The target is an OB-fold domain-containing protein from Rhodococcus sp. CX, and the sequence used here may be just one domain of it.

Target sequence: MPGRIPVVDYLVLADPPYLQAHTCVGCNALFFDRRNACAHCGAREFTSKALANSGRVRAYTQVHRAAPSVPVPYISVIVDLDGGGVVKANLLDTDLDDITSGLVVRLTTFVAGVDDDGTEAIAFGYVPVKEQQ

The site centers on a target strand running through Arg58, Ala59, Tyr60, Thr61 and Gln62. Nearby lie Ile78, a stretch from Gly85 to Lys88, and a nonpolar patch around Leu30, Phe31 and Phe32. The binder is an 81-residue minibinder that meets these surfaces with its first strand, both helices and a loop.

Starting binder sequence: SNYMDDMFMQIFLDDDGNIVVIITYIDENGEKRTLTLTGEYADEIYDAYMSTGPFSDDPDGYISIKEFFELVDEIIDEVVN

Folding the sequences together gives this model.
Amino acid sequence: MPGRIPVVDYLVLADPPYLQAHTCVGCNALFFDRRNACAHCGAREFTSKALANSGRVRAYTQVHRAAPSVPVPYISVIVDLDGGGVVKANLLDTDLDDITSGLVVRLTTFVAGVDDDGTEAIAFGYVPVKEQQ
Amino acid sequence: SNYMDDMFMQIFLDDDGNIVVIITYIDENGEKRTLTLTGEYADEIYDAYMSTGPFSDDPDGYISIKEFFELVDEIIDEVVN
Repeated sequence: MPGRIPVVDYLVLADPPYLQAHTCVGCNALFFDRRNACAHCGAREFTSKALANSGRVRAYTQVHRAAPSVPVPYISVIVDLDGGGVVKANLLDTDLDDITSGLVVRLTTFVAGVDDDGTEAIAFGYVPVKEQQ
Repeated sequence: SNYMDDMFMQIFLDDDGNIVVIITYIDENGEKRTLTLTGEYADEIYDAYMSTGPFSDDPDGYISIKEFFELVDEIIDEVVN
């Protein structure tokens, strides 16, 4: 039976999909991985937080050097998410000339691979918000 | 914080394949500045960018995204002061 699995544990394949973080109850620091104790303040309790799907670009690079199996070039961005958190991911469907300070982007997903039994591996990236004219 | 809050960074290759970094930031006087880096500084920034983990507070990469921006802030200080 074909199915869908996320490439990373913090991508939740809901409708719409979203990134999930663990929020420290003591200081509100955000982590993708589960932790026994907060790296920032030492508290031991966390809650789940769905991160905003939109944010603004803080840095970008066009990557020309990658592992042999990774297509190049591609655009990598650091996105400052609207509710907190800063994420590094690929920017899709965007010309370099259109990337300006404060470019607003939103989360998108795509099929990164399919295994032998037809299970789709789902990755995420960001695309510009079209109404940002 | 220092330069990190208002920073915008572009990292690309020139026609000869050398790394170029352009940083737009707000200086200590509140003035918008643009700094272009090449050579060892640009190489260091690119390597650090590529070494970051996926999330700002997460220590899963060689360096965090926060540590990356702290490095860039130190380089700006070294170059302009």

All structures here are computer models, and every effect on binding is predicted from them rather than measured. Each variant is built on and compared with the template, meaning the best design so far. Substitutions always refer to the binder.

## Variant 1: positions 8 and 58

F8A/D58P ranks lower than the template. The binder's Phe8, on its first strand, lies against the target's Arg58, Tyr60, Thr100 and Ser101, a surface that alanine only grazes. Next door, binder Met9 loses its backbone hydrogen bond to Arg58. Proline removes the like-charge pairing of binder Asp58 with target Asp33 but makes no lasting contact. Lost packing at position 8 is a plausible cause, though a stiffened loop could also contribute.

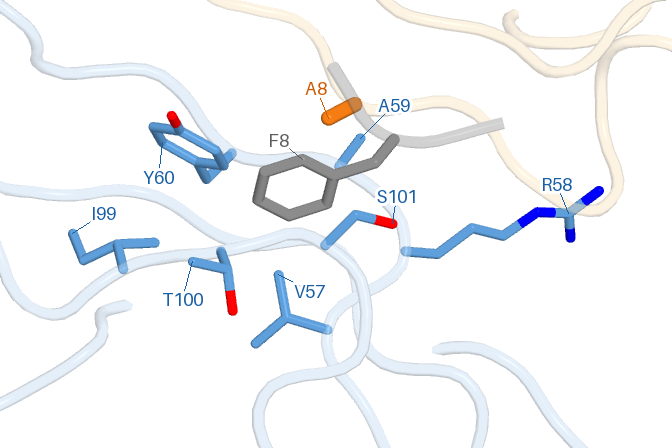
F8A, with the old side chain in gray, the new one in orange and target residues, including Arg58, Tyr60, Thr100 and Ser101, in blue. The close-ups each come from a single predicted structure, whose polar contacts are dashed; the description keeps to bonds found in a majority of the models.

## Variant 2: positions 58 and 69

D58T/F69V is predicted to be harmful. Threonine also removes the negative charge near target Asp33, but only brushes Arg35. On the binder's second helix, Phe69 rests on target Ile78, and the shorter valine gives up that contact. Uncovering this nonpolar residue may be costly, but the substitutions cannot be separated.

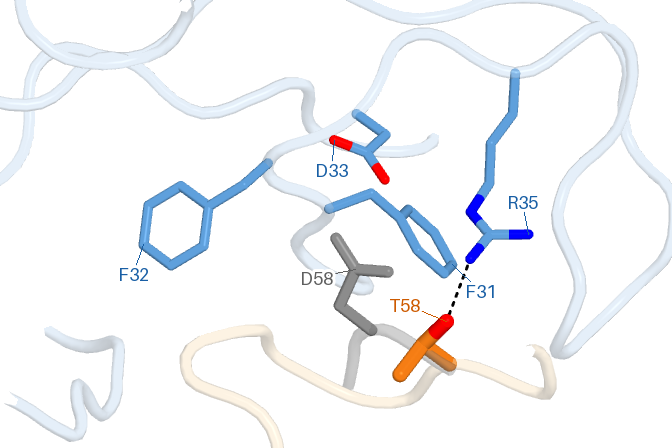
D58T beside target Phe31, Phe32, Asp33 and Arg35.

## Variant 3: positions 52 and 58

With T52S/D58A, predicted binding is unchanged. Serine keeps the hydroxyl of binder Thr52 and its hydrogen bonding to target Lys88, so the methyl group seems dispensable. Ala58 has no stable partner, while binder Asp57 trades a hydrogen bond to the target's Leu30 backbone for a salt bridge with Arg35. Removing the charge at position 58 brings no evident net benefit.

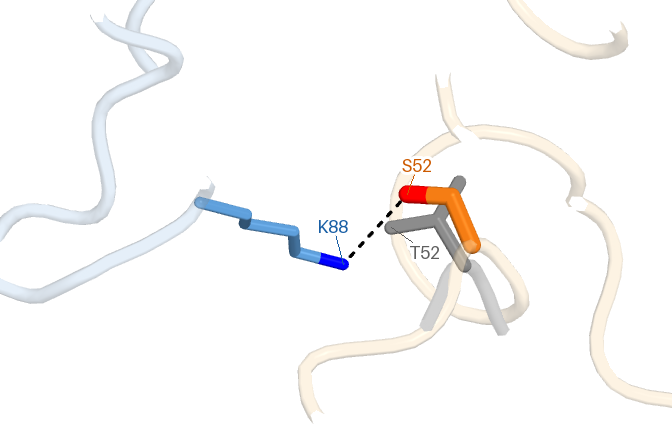
T52S next to target Lys88.

## Variant 4: positions 8 and 57

F8L/D57M comes out level with the template. Leu8 loses target Arg58 but still covers Tyr60, Thr100 and Ser101, suggesting that a sizable aliphatic group can stand in for the ring. Met57 exchanges the hydrogen bond to target Leu30 for nonpolar contact with Ala29 and Phe31.

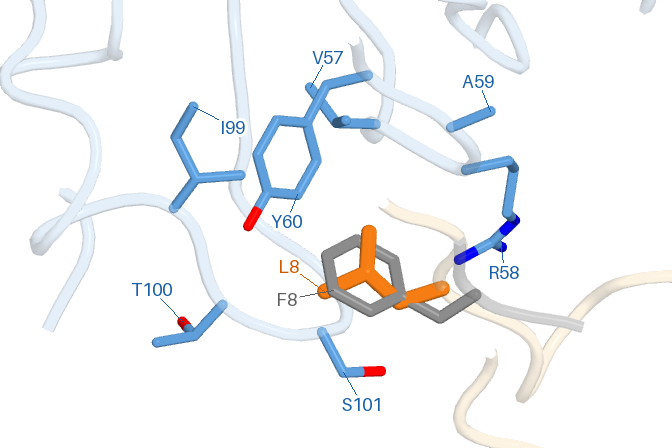
F8L among target Arg58, Tyr60, Thr100 and Ser101.

## Variant 5: positions 52 and 68

T52W/F68M is computed to be neutral. Tryptophan cannot make the hydroxyl's hydrogen bond to target Lys88, but it lies against that lysine and preserves the bond from the binder's backbone. Met68 touches target Ile78 just as Phe68 does, so this contact appears not to need an aromatic ring.

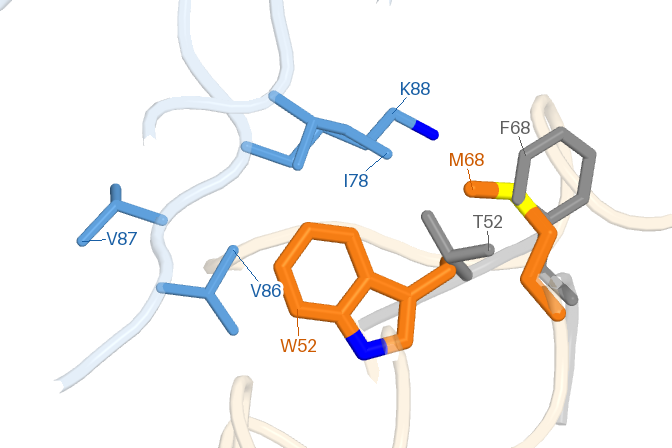
T52W and F68M with target Ile78, Val86, Val87 and Lys88.

## Variant 6: positions 8 and 50

F8Y/M50R ranks alongside the template. Tyr8 keeps the same target partners as phenylalanine, consistent with bulk mattering more than exact identity here. On the binder's first helix, Arg50 gives up methionine's contact with target Val63 and only skims Lys88, at no apparent net cost.

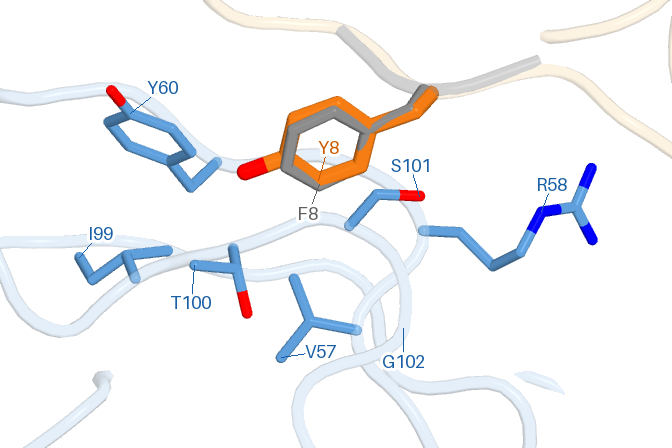
F8Y near target Arg58, Tyr60, Thr100 and Ser101.

## Variant 7: positions 10 and 54

Q10M/P54A is predicted to be harmless. Met10 still leans on target Tyr60, without glutamine's hydrogen bond. Ala54 loses proline's contact with target Tyr10 yet keeps the backbone-to-backbone hydrogen bond with Lys88. Such a bond uses no side-chain atoms, which may explain the tolerance.

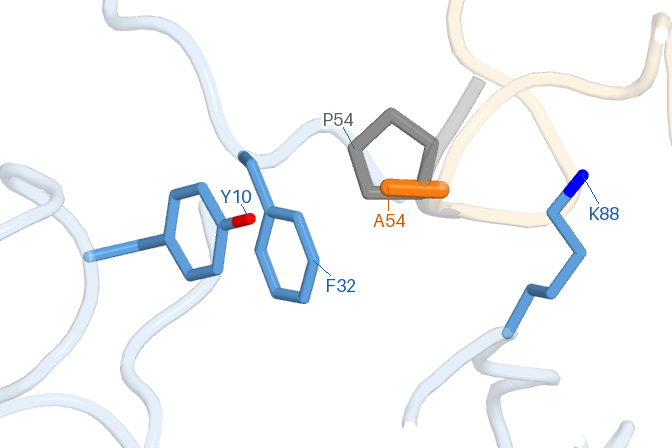
P54A with target Tyr10, Phe32 and Lys88.

## Variant 8: positions 43 and 49

D43E/Y49F comes out ahead in the prediction and becomes the template. Binder Tyr49, on the first helix, sits among target Thr61, Ser76, Ile78 and Lys88, hydrogen bonding to Ser76 and the Val77 backbone. Phenylalanine forfeits those bonds, but its packing extends to Ala59, Tyr60 and Val77. Binder Tyr46 also settles on target Thr61, and Met50 gains a backbone hydrogen bond to Lys88.

Burying a hydroxyl means stripping away its water, a cost that hydrogen bonds do not always repay, so this pocket may prefer a nonpolar occupant. Position 43 has no lasting target contact as either residue, making Y49F the likelier contributor, though it is not tested alone.

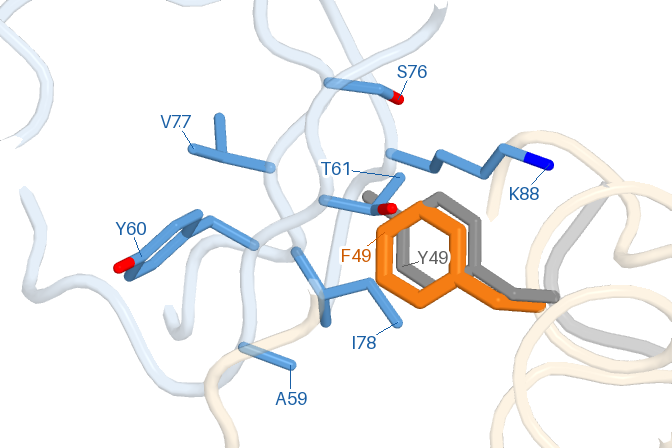
Y49F amid target Ala59, Thr61, Ser76, Val77, Ile78 and Lys88.

## Variant 9: positions 8 and 65

Predicted binding is sharply reduced by F8L/I65F. Leu8 makes the same contacts as in variant 4, where it is tolerated, so suspicion falls on position 65. Binder Ile65, on the second helix, fits against target Ile78, Val86 and Val87. Phenylalanine keeps these and reaches Lys88, while binder Met50 loses its hydrogen bond to that lysine. The ring may crowd a snug spot, although the contacts alone do not explain so large a drop.

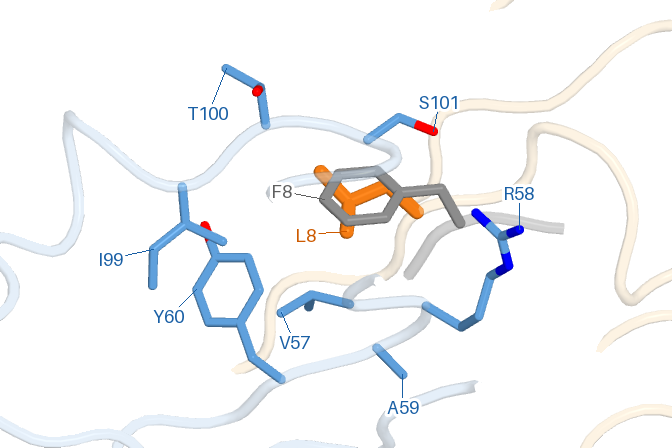
F8L against target Arg58, Tyr60, Thr100 and Ser101.

## Variant 10: positions 6 and 55

D6K/F55P is computed to be unfavorable. Binder Asp6 only grazes target Arg58, and lysine finds no partner. Binder Phe55, by contrast, reaches from its loop into a pocket lined by target Ala21, Leu30, Phe31, Phe32, Leu51, Gly85, Val86 and Val87. Proline loses all of this, and the flanking binder residues Pro54 and Ser56 lose their backbone hydrogen bonds to Lys88 and Val86. The ring probably anchors the loop, though proline's restricted backbone may add to the damage.

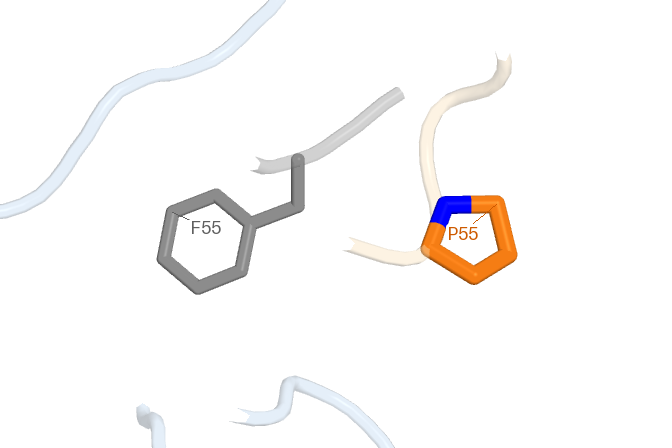
F55P, with the old binder laid onto the new pose and no target residue near enough to be drawn.

## Variant 11: positions 12 and 54

F12R/P54E ranks higher and is carried forward as the template. Binder Phe12, on the first strand, makes only glancing contact with target Gln62. Arginine lies along Tyr60, hydrogen bonds to it and forms a salt bridge with Asp97. A long side chain with a positive tip suits an aromatic surface beside an acid. Glu54 drops proline's contact in this template with target Phe32 but retains the backbone bond to Lys88. The new contacts point to Arg12, without excluding a share for Glu54.

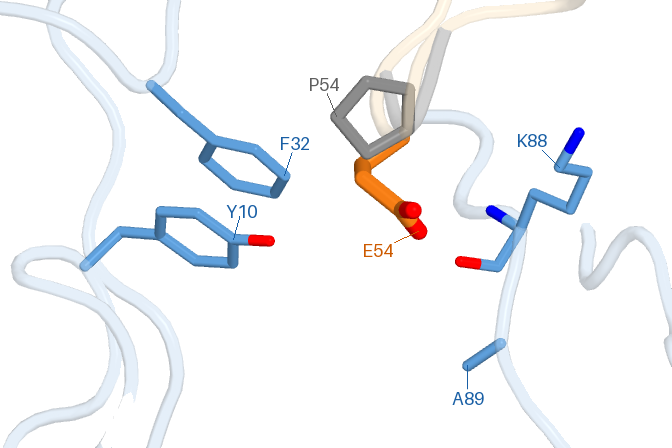
P54E near target Tyr10, Phe32, Lys88 and Ala89.

## Variant 12: positions 46 and 49

Y46R/F49L comes out behind in the prediction. Binder Tyr46 rests on target Thr61 and His64, and arginine holds neither. Leu49 keeps Thr61, Ile78 and the backbone bond to Lys88, but leaves the rest of the pocket untouched. Binder Ile11 also loses its backbone pairing with target Gln62. Either substitution, or both together, could be loosening the first helix's fit.

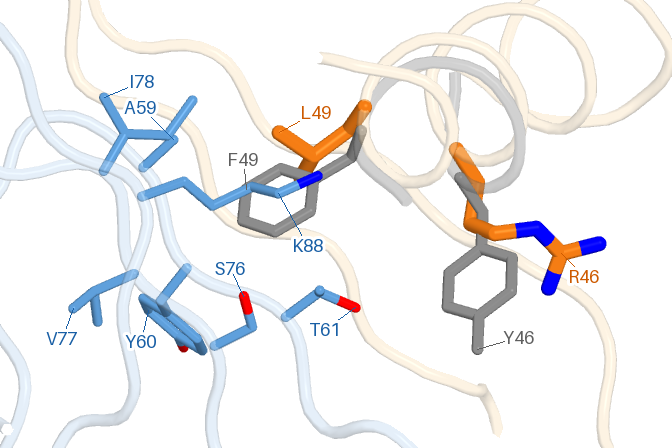
Y46R and F49L with target Ala59, Thr61, Ser76, Ile78 and Lys88.

## Variant 13: positions 2 and 49

N2I/F49I leaves predicted binding about where it is, so the template keeps Phe49. Position 2 has no regular target contact before or after. Ile49 packs only against target Ile78, while keeping the backbone bond to Lys88. The ring's broad contact therefore seems inessential. This shifts suspicion in variant 12 toward the loss of Tyr46, although leucine and isoleucine differ in shape.

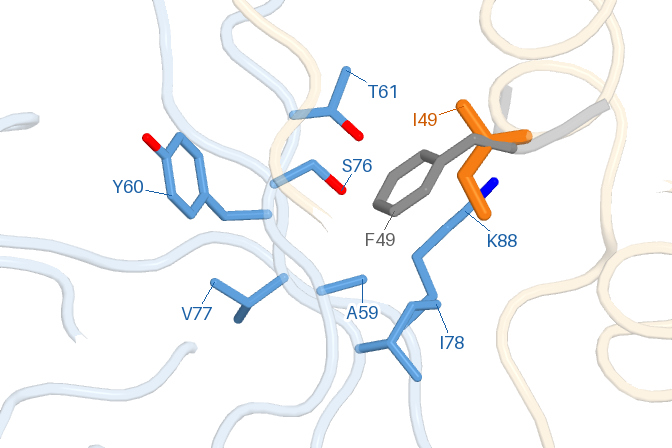
F49I among target Thr61, Ser76, Val77, Ile78 and Lys88.

## Variant 14: positions 6 and 19

The prediction is indifferent to D6N/I19V. Asn6 loses a marginal contact with target Arg58, and Val19, on the binder's second strand, no longer reaches His64 as isoleucine does. Both contacts appear peripheral, which fits Phe55 being the main loss in variant 10.

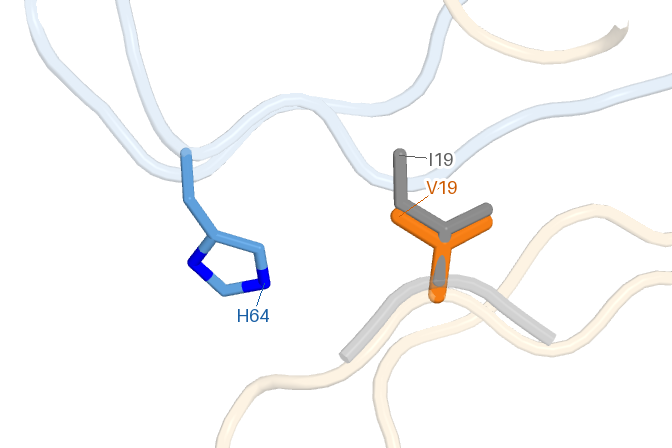
I19V beside target His64.

## Variant 15: positions 3 and 58

Y3D/D58E ranks about the same as the template. Asp3 gives up tyrosine's faint contact with target Arg58. Binder Glu58 loses aspartate's hydrogen bond to the target's Phe32 backbone, but touches Phe31 and forms a salt bridge with Arg35. It remains near the like-charged Asp33, and binder Pro59 loses its contacts with Phe31 and Arg35, so gains and losses may cancel.

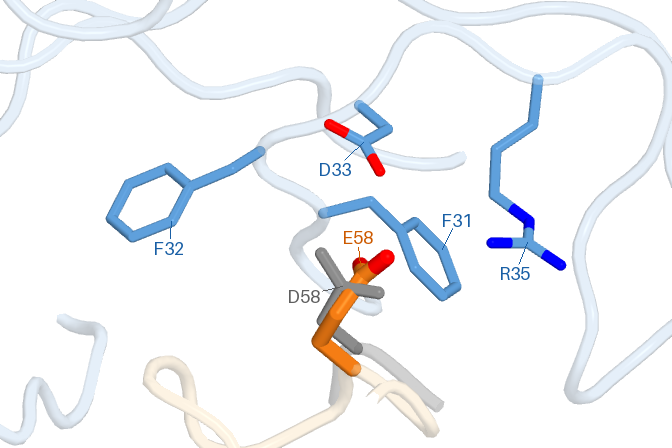
D58E with target Phe31, Phe32, Asp33 and Arg35.

## Variant 16: positions 59 and 69

P59V/F69Y is predicted to be helpful and becomes the template. Val59 gives up proline's packing on target Phe31 and Arg35 and merely brushes Ala39, while binder Asp58 is no longer close to target Asp33. Tyr69 keeps a ring on target Ile78, and binder Met4 gains contact with Arg58 and Asp80. Replacing proline may let the loop relax away from charge repulsion, but the contacts do not settle which substitution helps.

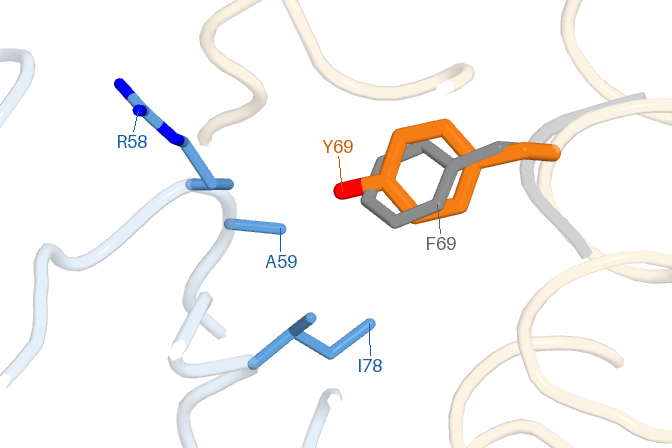
F69Y near target Arg58, Ala59 and Ile78.

## The resulting design

The best design overall is variant 16, carrying F12R/D43E/Y49F/P54E/P59V/F69Y. It ranks far higher than the starting binder, and its interface is modelled with confidence.

Final binder sequence: SNYMDDMFMQIRLDDDGNIVVIITYIDENGEKRTLTLTGEYAEEIYDAFMSTGEFSDDVDGYISIKEFYELVDEIIDEVVN

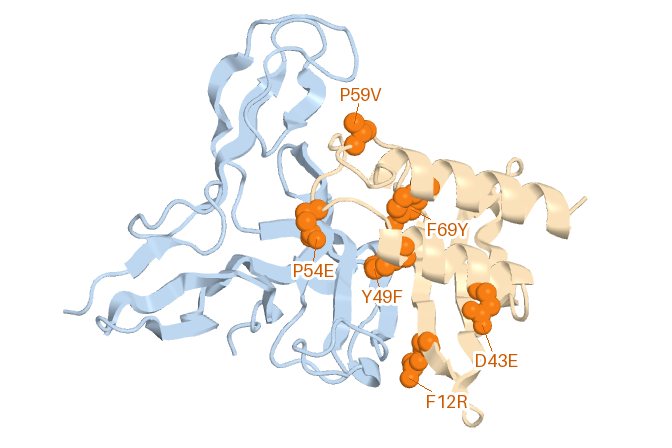
The whole final complex, with the target in pale blue, the binder in pale orange and side chains that differ from the start as orange spheres.

## What this target wants

The predictions favor a binder that pairs backbone with backbone, using Met9 and Ile11 along the target's Arg58 to Gln62 strand, and positions 54 and 56 at Lys88 and Val86. Around that frame, they favor phenylalanine at binder position 55 in the nonpolar pocket, a bulky residue at 8 (Phe, Tyr or Leu), and arginine at 12 facing target Tyr60 and Asp97. Target Ile78 is best covered by Phe or Ile at 49, Ile at 65, Phe or Met at 68 and an aromatic ring at 69, with Tyr46 retained nearby. Binder positions 10, 50, 52, 54 and 57 appear more permissive.

The substitutions to avoid, each inferred from a paired change, are phenylalanine at 65 above all, then proline at 55, alanine at 8, valine at 69 and arginine at 46. Proline or threonine at 58 and leucine at 49 also occur only in lower-ranking variants.